Our target is a single-stranded DNA-binding protein, or possibly one domain of it. Proteins of this family coat and protect exposed DNA strands. The site lies mostly on beta strands and partly on neighbouring loops, and it offers a mix of aromatic, charged and small side chains.

Here is the target's sequence: MKERITIVGNVAATPELRRMPSGDAVVSFRVGVTERRQDRQTSQWVDGRTSWYRVSAYRGLAENIHRSIGSGERVFVSGRFSLQEWETDTKKGVSAEIEAEAVGHDLRWGTTVYTRTGARSEDSAGHDASHPAGPVDDDGWAAPGAVGEEARVGATPF

And here is our starting design, a helical minibinder of 85 residues: SRELFRRALEALLDNEQTDAEREAFLRAAGASDEVLASPNARRNEFFGFIDFLEARKGPGNVPALLGLSDEEAVEGYREYVRERQ

Folding the sequences together gives this model.
């Protein structure tokens, strides 16, 4: 059984891009989630235990992670969680693994510069503010309906 | 005979917080003084090395690495260092 999980933590080593025999890109790296707890004697916040998750990603996501994420950086990871059992002649246990579906920087700690994947043509260079953001079917936030009452009143006929 | 790599990998898989096994392997494998300078540097180096090995063998293969001899692991580490150049 694989559940979905989201974690926020720090990248250990820089994710390196590799190729599987199929030619598909893959990246594997570790993310540490450190507990913070308050010392009752001093009221200071101190680090507790760190839980390390192995994160893997494939194809386009792997390529973007490799270009975007470096050692020590703070990230969130969302994906399929699993425990992988292992055993030797003297020891056994489980390791925590995530097959990532989404990875991003935690912007609480810094900024980023976004580049759209697959922006090959010159007409795509501008983040596509020109395409109808959220056409009638999927206009979530992009339609100024988030708040553009006047935009809706100036109302395109749709 | 020495099982340095296996012990370091077991510690990683157990999510153990100690650095001793990682340090022992990295020293035997000839890691640089910069790598050996701090526990965080040793941890990041060892994790990066394991990530390198897993990527070459395909996803989900970390437990399979437990079968590597120290000699095989040291050679793998040297490859990891070379490719990082």
């Amino acid at each position: 059984m694989k559940e979905r999980i989201t974690i926020v933590g720090n990248v250990a080593a820089t994710p390196e891009l590799r190729r599987m025999p199929s030619g598909d890109a893959v990246v594997s790296f570790r993310v540490g989630v450190t507990e913070r707890r308050q010392d009752r004697q001093t009221s200071q916040w101190v680090d507790g235990r760190t839980s390390w998750y192995r994160v893997s990603a494939y194809r386009g996501l792997a390529e973007n992670i490799h270009r975007s994420i470096g050692s020590g950086e703070r990230v969130f990871v969302s994906g399929r969680f699993s425990l992988q059992e292992w055993e030797t002649d003297t020891k056994k246990g489980v390791s925590a693994e995530i097959e990532a579906e989404a990875v991003g920087h935690d912007l609480r700690w810094g900024t980023t510069v976004y580049t759209r994947t697959g922006a090959r043509s010159e007409d795509s260079a501008g983040h596509d503010a020109s395409h109808p953001a959220g056409p009638v079917d999927d206009d979530g936030w992009a339609a100024p309906g988030a708040v553009g009452e006047e935009a809706r009143v100036g109302a395109t006929p749709f | 005979s020495r099982e340095l790599f296996r012990r370091a990998l077991e510690a990683l898989l157990d999510n153990e917080q100690t650095d001793a096994e990682r340090e022992a392997f990295l020293r035997a494998a000839g890691a640089s003084d910069e790598v050996l300078a701090s526990p965080n540097a040793r941890r990041n180096e060892f994790f990066g090395f394991i990530d390198f090995l897993e990527a070459r063998k395909g996803p989900g293969n970390v437990p399979a690495l437990l079968g590597l001899s120290d000699e095989e692991a040291v050679e793998g580490y040297r490859e990891y260092v070379r490719e990082r150049q």

The binder meets the site with its first, fourth and fifth helices and some of its loops. Every structure and every effect on binding here is computed, and none is measured. We make one swap at a time and compare each mutant with the running best, which to begin with is the starting design.

## Phe47 to Lys

Our first swap, Phe47 to Lys, seems to hurt predicted binding badly. Phe47 sits on the binder's fourth helix, with its ring against the target's Ala12, Arg30 and Trp52. The lysine mutant has no reliable placement on the target, so we can't read its contacts. Plausibly, a flexible, positive side chain is a poor substitute for a flat ring, especially beside an arginine. We keep the phenylalanine.

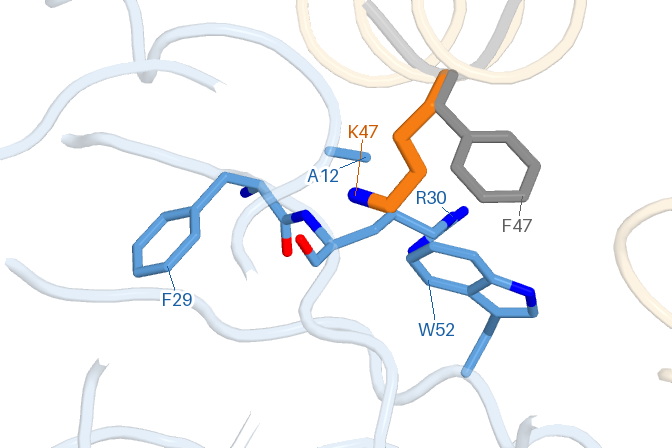
Phe47 to Lys, overlaid on the earlier pose near the target's Ala12, Phe29, Arg30 and Trp52, with the old side chain gray, the new one orange and target residues blue. Dashes in these pictures mark polar contacts in a single prediction; the discussion ignores those that don't recur across predictions.

## Asn44 to Gln

Predicted binding after Asn44 to Gln is about unchanged. On the same helix, Asn44 rests against the target's Ala12. Glutamine carries the same amide one carbon farther out, and it makes a hydrogen bond to the target's Ser71 instead. Elsewhere, the binder's Leu12 picks up the target's Arg30, while its Pro63 lets go of Trp86. The gains and losses may simply cancel, and the running best stays as it is.

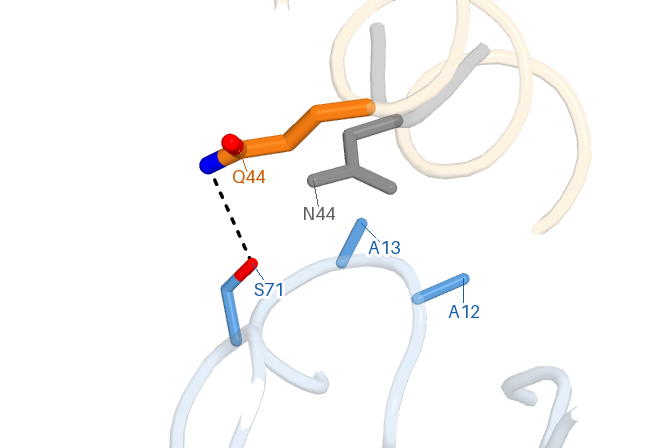
Asn44 to Gln, with the target's Ala12, Ala13 and Ser71.

## Arg43 to Phe

Introducing Arg43 to Phe is predicted to lower binding sharply. Arg43, also on the fourth helix, lies against the target's Trp52. You might expect an aromatic ring to suit that neighbour, yet the mutant finds no dependable pose. Arginine can lay both a long chain and a positive charge against a tryptophan ring, and phenylalanine may be unable to reproduce that arrangement. The arginine stays.

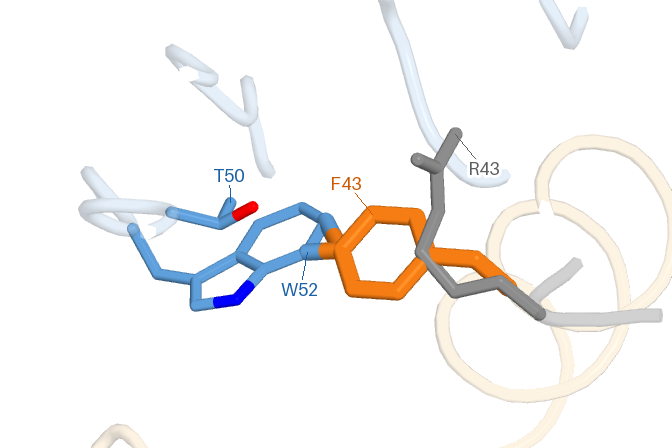
Arg43 to Phe, beside the target's Thr50 and Trp52.

## Leu13 to Asn

Swapped into the running best, Leu13 to Asn impairs modelled binding. We are now on the binder's first helix, where Leu13 leans on the target's other tryptophan at this site, Trp86. With asparagine, the position of the binder becomes uncertain. A small polar amide probably covers that ring less well than leucine's hydrocarbon does, and it is less comfortable in a helix too. We leave this swap behind.

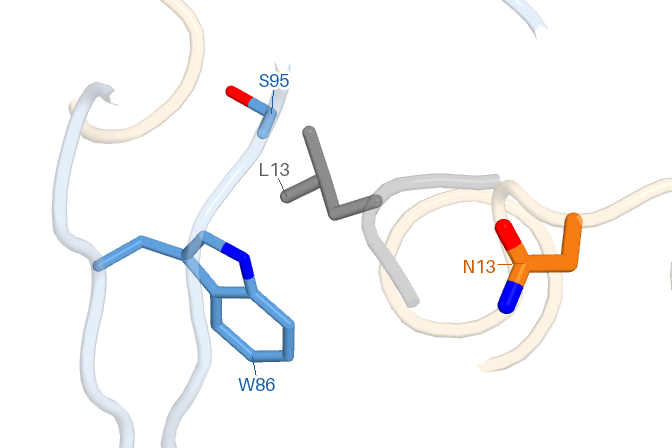
Leu13 to Asn, superimposed on the earlier pose, with the target's Trp86 and Ser95.

## Gln17 to Arg

If you change Gln17 to Arg, predicted binding more or less stays put. Gln17, in the loop after the binder's first helix, hydrogen-bonds to the backbone of the target's Thr50. The arginine makes no lasting contact, although the binder's Leu12 again reaches the target's Arg30. So that hydrogen bond looks dispensable, or its loss is offset. With nothing gained overall, we keep the glutamine.

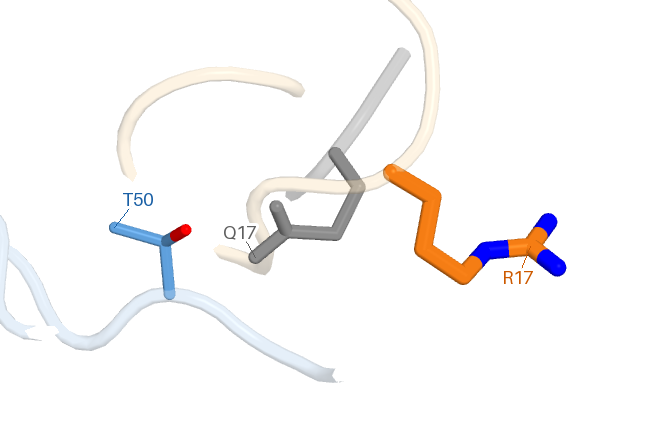
Gln17 to Arg, near the target's Thr50.

## Phe47 to Ser

Now Phe47 to Ser, and the predicted consequence for the complex is a loss. The ring that spans the target's Ala12, Arg30 and Trp52 gives way to a small hydroxyl side chain, and no trustworthy pose emerges. Serine is uncharged, so charge can't be the whole story at this position. Losing the ring's broad surface probably matters in itself. Phe47 remains.

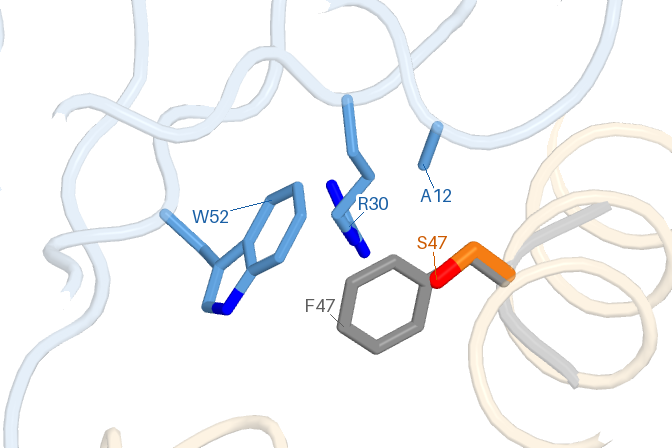
Phe47 to Ser, laid over the earlier pose, with the target's Ala12, Arg30 and Trp52.

## Asp51 to Asn

The swap of Asp51 to Asn seems to help predicted binding a great deal. Asp51 is one helical turn beyond Phe47 and touches the target's Ser28 and Phe29. Asparagine shifts toward a target loop, where it hydrogen-bonds to the backbone of Thr14 and rests against Glu16. Meanwhile the binder's Leu12 gains contact with the target's Arg30, and its Gly60 loses a backbone hydrogen bond to Gln84.

Why would so small a change matter? Aspartate is negative, which is probably awkward near the target's Glu16, and it normally only accepts hydrogen bonds. Asparagine has nearly the same shape, but it is neutral and can donate as well. This mutant becomes the running best, and we carry Asn51 forward.

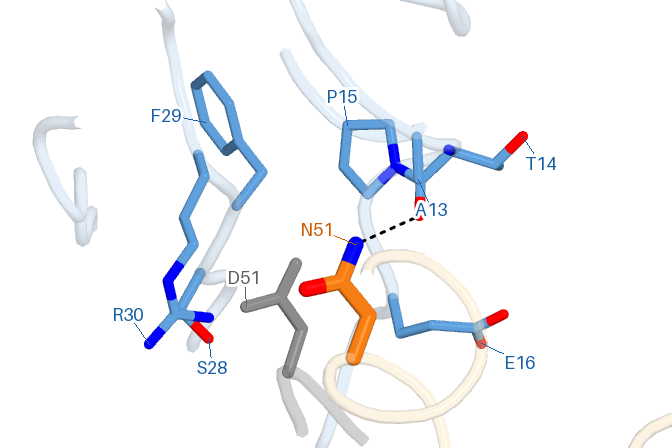
Asp51 to Asn, among the target's Ala13, Thr14, Pro15, Glu16, Ser28, Phe29 and Arg30.

## Arg43 to Ala

Computed binding after Arg43 to Ala is greatly reduced. Alanine is too short to keep the arginine's hold on the target's Trp52, and it finds no other steady partner. The binder's Asn44 gains a hydrogen bond to the target's Ser71, but that doesn't make up the difference. Since a large ring and a small methyl group both do poorly here, the site appears to favor arginine's particular reach and charge. We keep it.

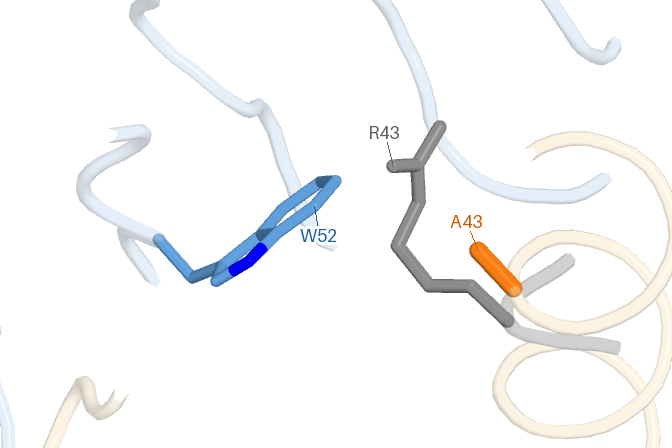
Arg43 to Ala, next to the target's Trp52.

## Leu66 to Phe

Introducing Leu66 to Phe is expected to leave binding largely intact. Leu66, on the binder's fifth helix, nestles against the target's Trp86 and Thr88, and phenylalanine touches the same residues. Farther off, the binder's Asn15 loses a hydrogen bond to the backbone of the target's Thr50 and settles against Trp52. Either hydrophobic side chain seems to serve here, so the running best keeps its leucine.

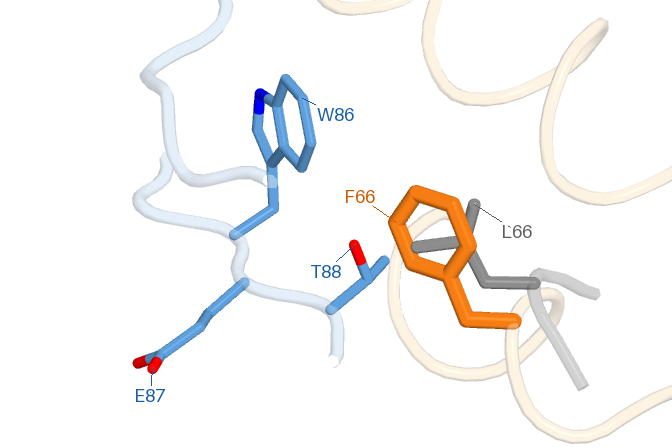
Leu66 to Phe, with the target's Trp86, Glu87 and Thr88.

## Phe47 to His

Made in the running best, Phe47 to His weakens predicted binding. Histidine touches the target's Ala12, Arg30 and Trp52, just as phenylalanine does. The binder's Asn51 gains a hydrogen bond to the backbone of the target's Ala13, while Asn15 loses its bond to Thr50. Notice that having the same partners doesn't guarantee the same result. Histidine's smaller, more polar ring probably fills the space less well, and we pass on it.

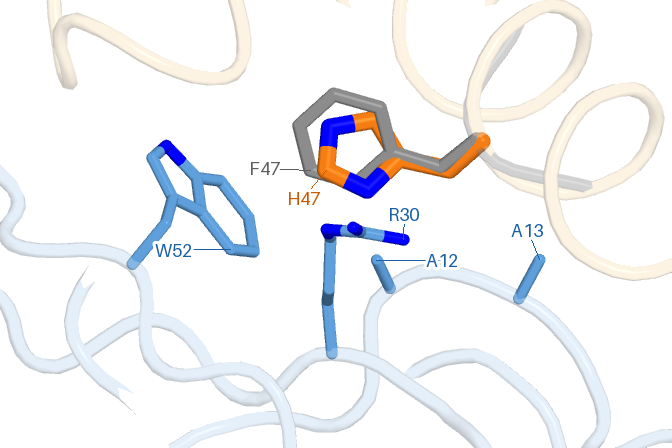
Phe47 to His, with the target's Ala12, Ala13, Arg30 and Trp52.

## Arg6 to Gln

If you make Arg6 to Gln in this binder, modelled binding hardly moves. Arg6, early in the first helix, touches the target's Thr88 and forms a salt bridge with Asp89. Glutamine keeps the Thr88 contact and gives up the salt bridge. Charge pairs exposed to water often contribute little, which may be the case here. The running best retains Arg6.

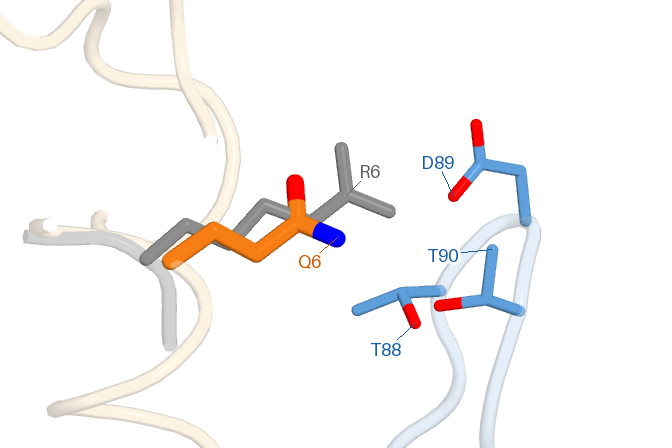
Arg6 to Gln, by the target's Thr88, Asp89 and Thr90.

## Phe47 to Thr

For Phe47 to Thr, the prediction is a large loss of binding. Threonine still touches the target's Ala12 and Arg30 and adds Ala13, but it no longer reaches Trp52. The binder's Asn15 moves against that tryptophan and loses its bond to the Thr50 backbone, and its Glu10 stops leaning on the target's Thr88. A short, branched, polar side chain likely leaves the ring's space unfilled, and it is a poor helix former as well. We discard the swap.

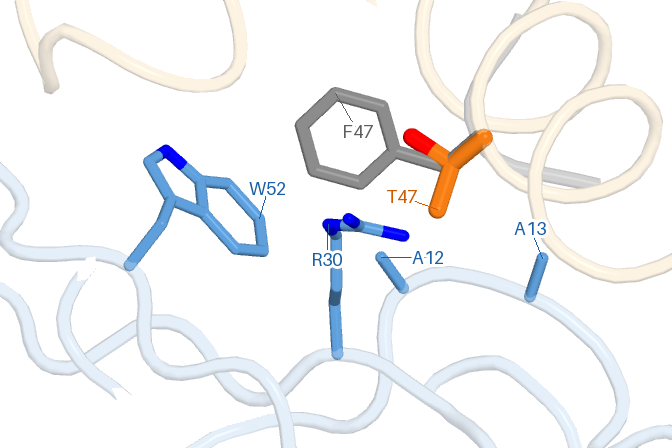
Phe47 to Thr, near the target's Ala12, Ala13, Arg30 and Trp52.

## Phe47 to Leu

Changing Phe47 to Leu seems to hurt computed binding. Leucine holds on to the target's Ala12 and Trp52 but loses Arg30. The binder's Leu12 gains contact with Trp52, and Asn15 again loses its bond to the target's Thr50. So being hydrophobic is apparently not enough. Taken together, the swaps at this position suggest a need for a large, flat, nonpolar ring, and Phe47 stays.

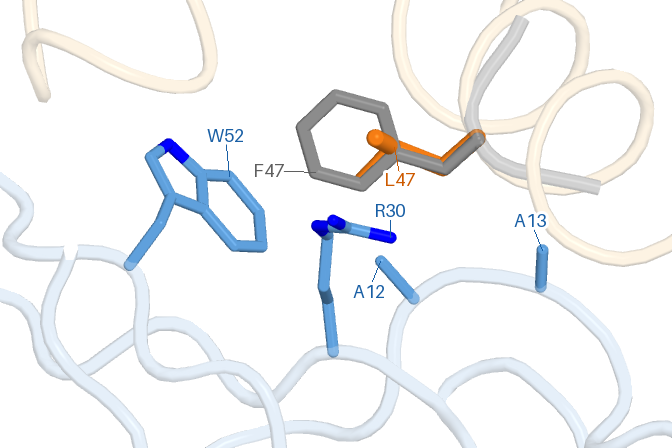
Phe47 to Leu, alongside the target's Ala12, Ala13, Arg30 and Trp52.

## Leu12 to Ile

Expected binding after Leu12 to Ile is essentially the same. In the running best, Leu12 on the first helix lies against the target's Arg30. Isoleucine, which branches closer to the backbone, only grazes that residue. Loosening the contact has little effect, which suggests it is a minor one. We stay with leucine.

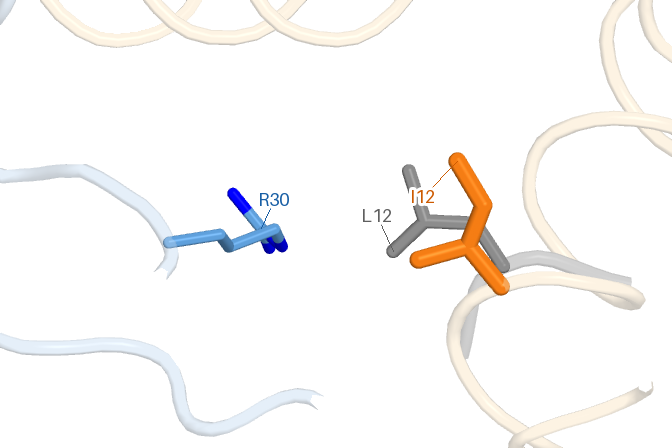
Leu12 to Ile, beside the target's Arg30.

## Asn44 to Gln, with Asn51 present

Introducing Asn44 to Gln into the current running best is predicted to raise binding. Here Asn44 only brushes the target's Ala12, Ala13 and Ser71, while the longer glutamine forms a hydrogen bond to Ser71.

Remember that this swap makes the same bond in the starting design with no net benefit. The only sequence difference is Asn51, which may settle the fourth helix so that glutamine's reach pays off, though the contacts alone don't establish that. A neutral swap can be worth revisiting once its surroundings change. We carry Gln44 forward.

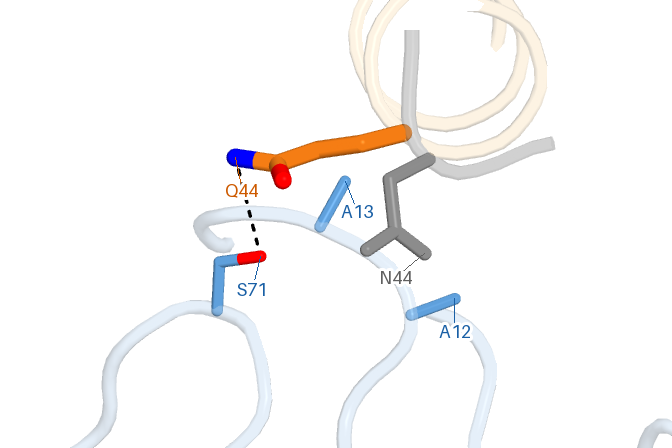
Asn44 to Gln in the Asn51 design, with the target's Ala12, Ala13 and Ser71.

## The design and its target

The best design overall combines Asp51 to Asn with Asn44 to Gln. Its predicted binding is far better than that of the starting design, and its interface is modelled with confidence.

Here is its sequence: SRELFRRALEALLDNEQTDAEREAFLRAAGASDEVLASPNARRQEFFGFINFLEARKGPGNVPALLGLSDEEAVEGYREYVRERQ

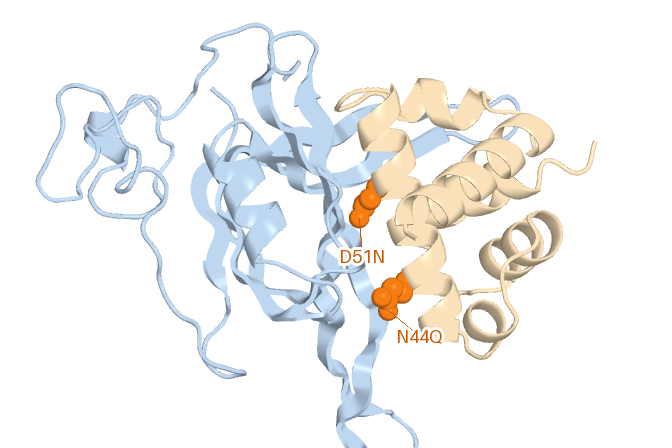
The whole final complex, with the target pale blue, the binder pale orange and the side chains that differ from the start as orange spheres.

So what does this target want? The predictions favor a binder that covers both tryptophans at the site. Against the target's Trp52, they favor arginine at binder position 43 and phenylalanine at 47, whose ring also spans Ala12 and Arg30. Against the target's Trp86, they favor leucine at 13, and accept leucine or phenylalanine at 66.

Toward the target's loops, they favor neutral amides: asparagine at 51 for the Thr14 backbone and, with that in place, glutamine at 44 for Ser71. Binder positions 6, 12 and 17 each tolerate the swap we try. The binder's Glu54 pairs with the target's Arg30 and Arg54, and its Asp14 and Glu16 with Lys91, but those salt bridges are untested.

What the predictions disfavor is a negative charge at 51 near the target's Glu16, a small polar residue at 13, and giving up Arg43 or Phe47, even for a side chain that looks like a reasonable stand-in.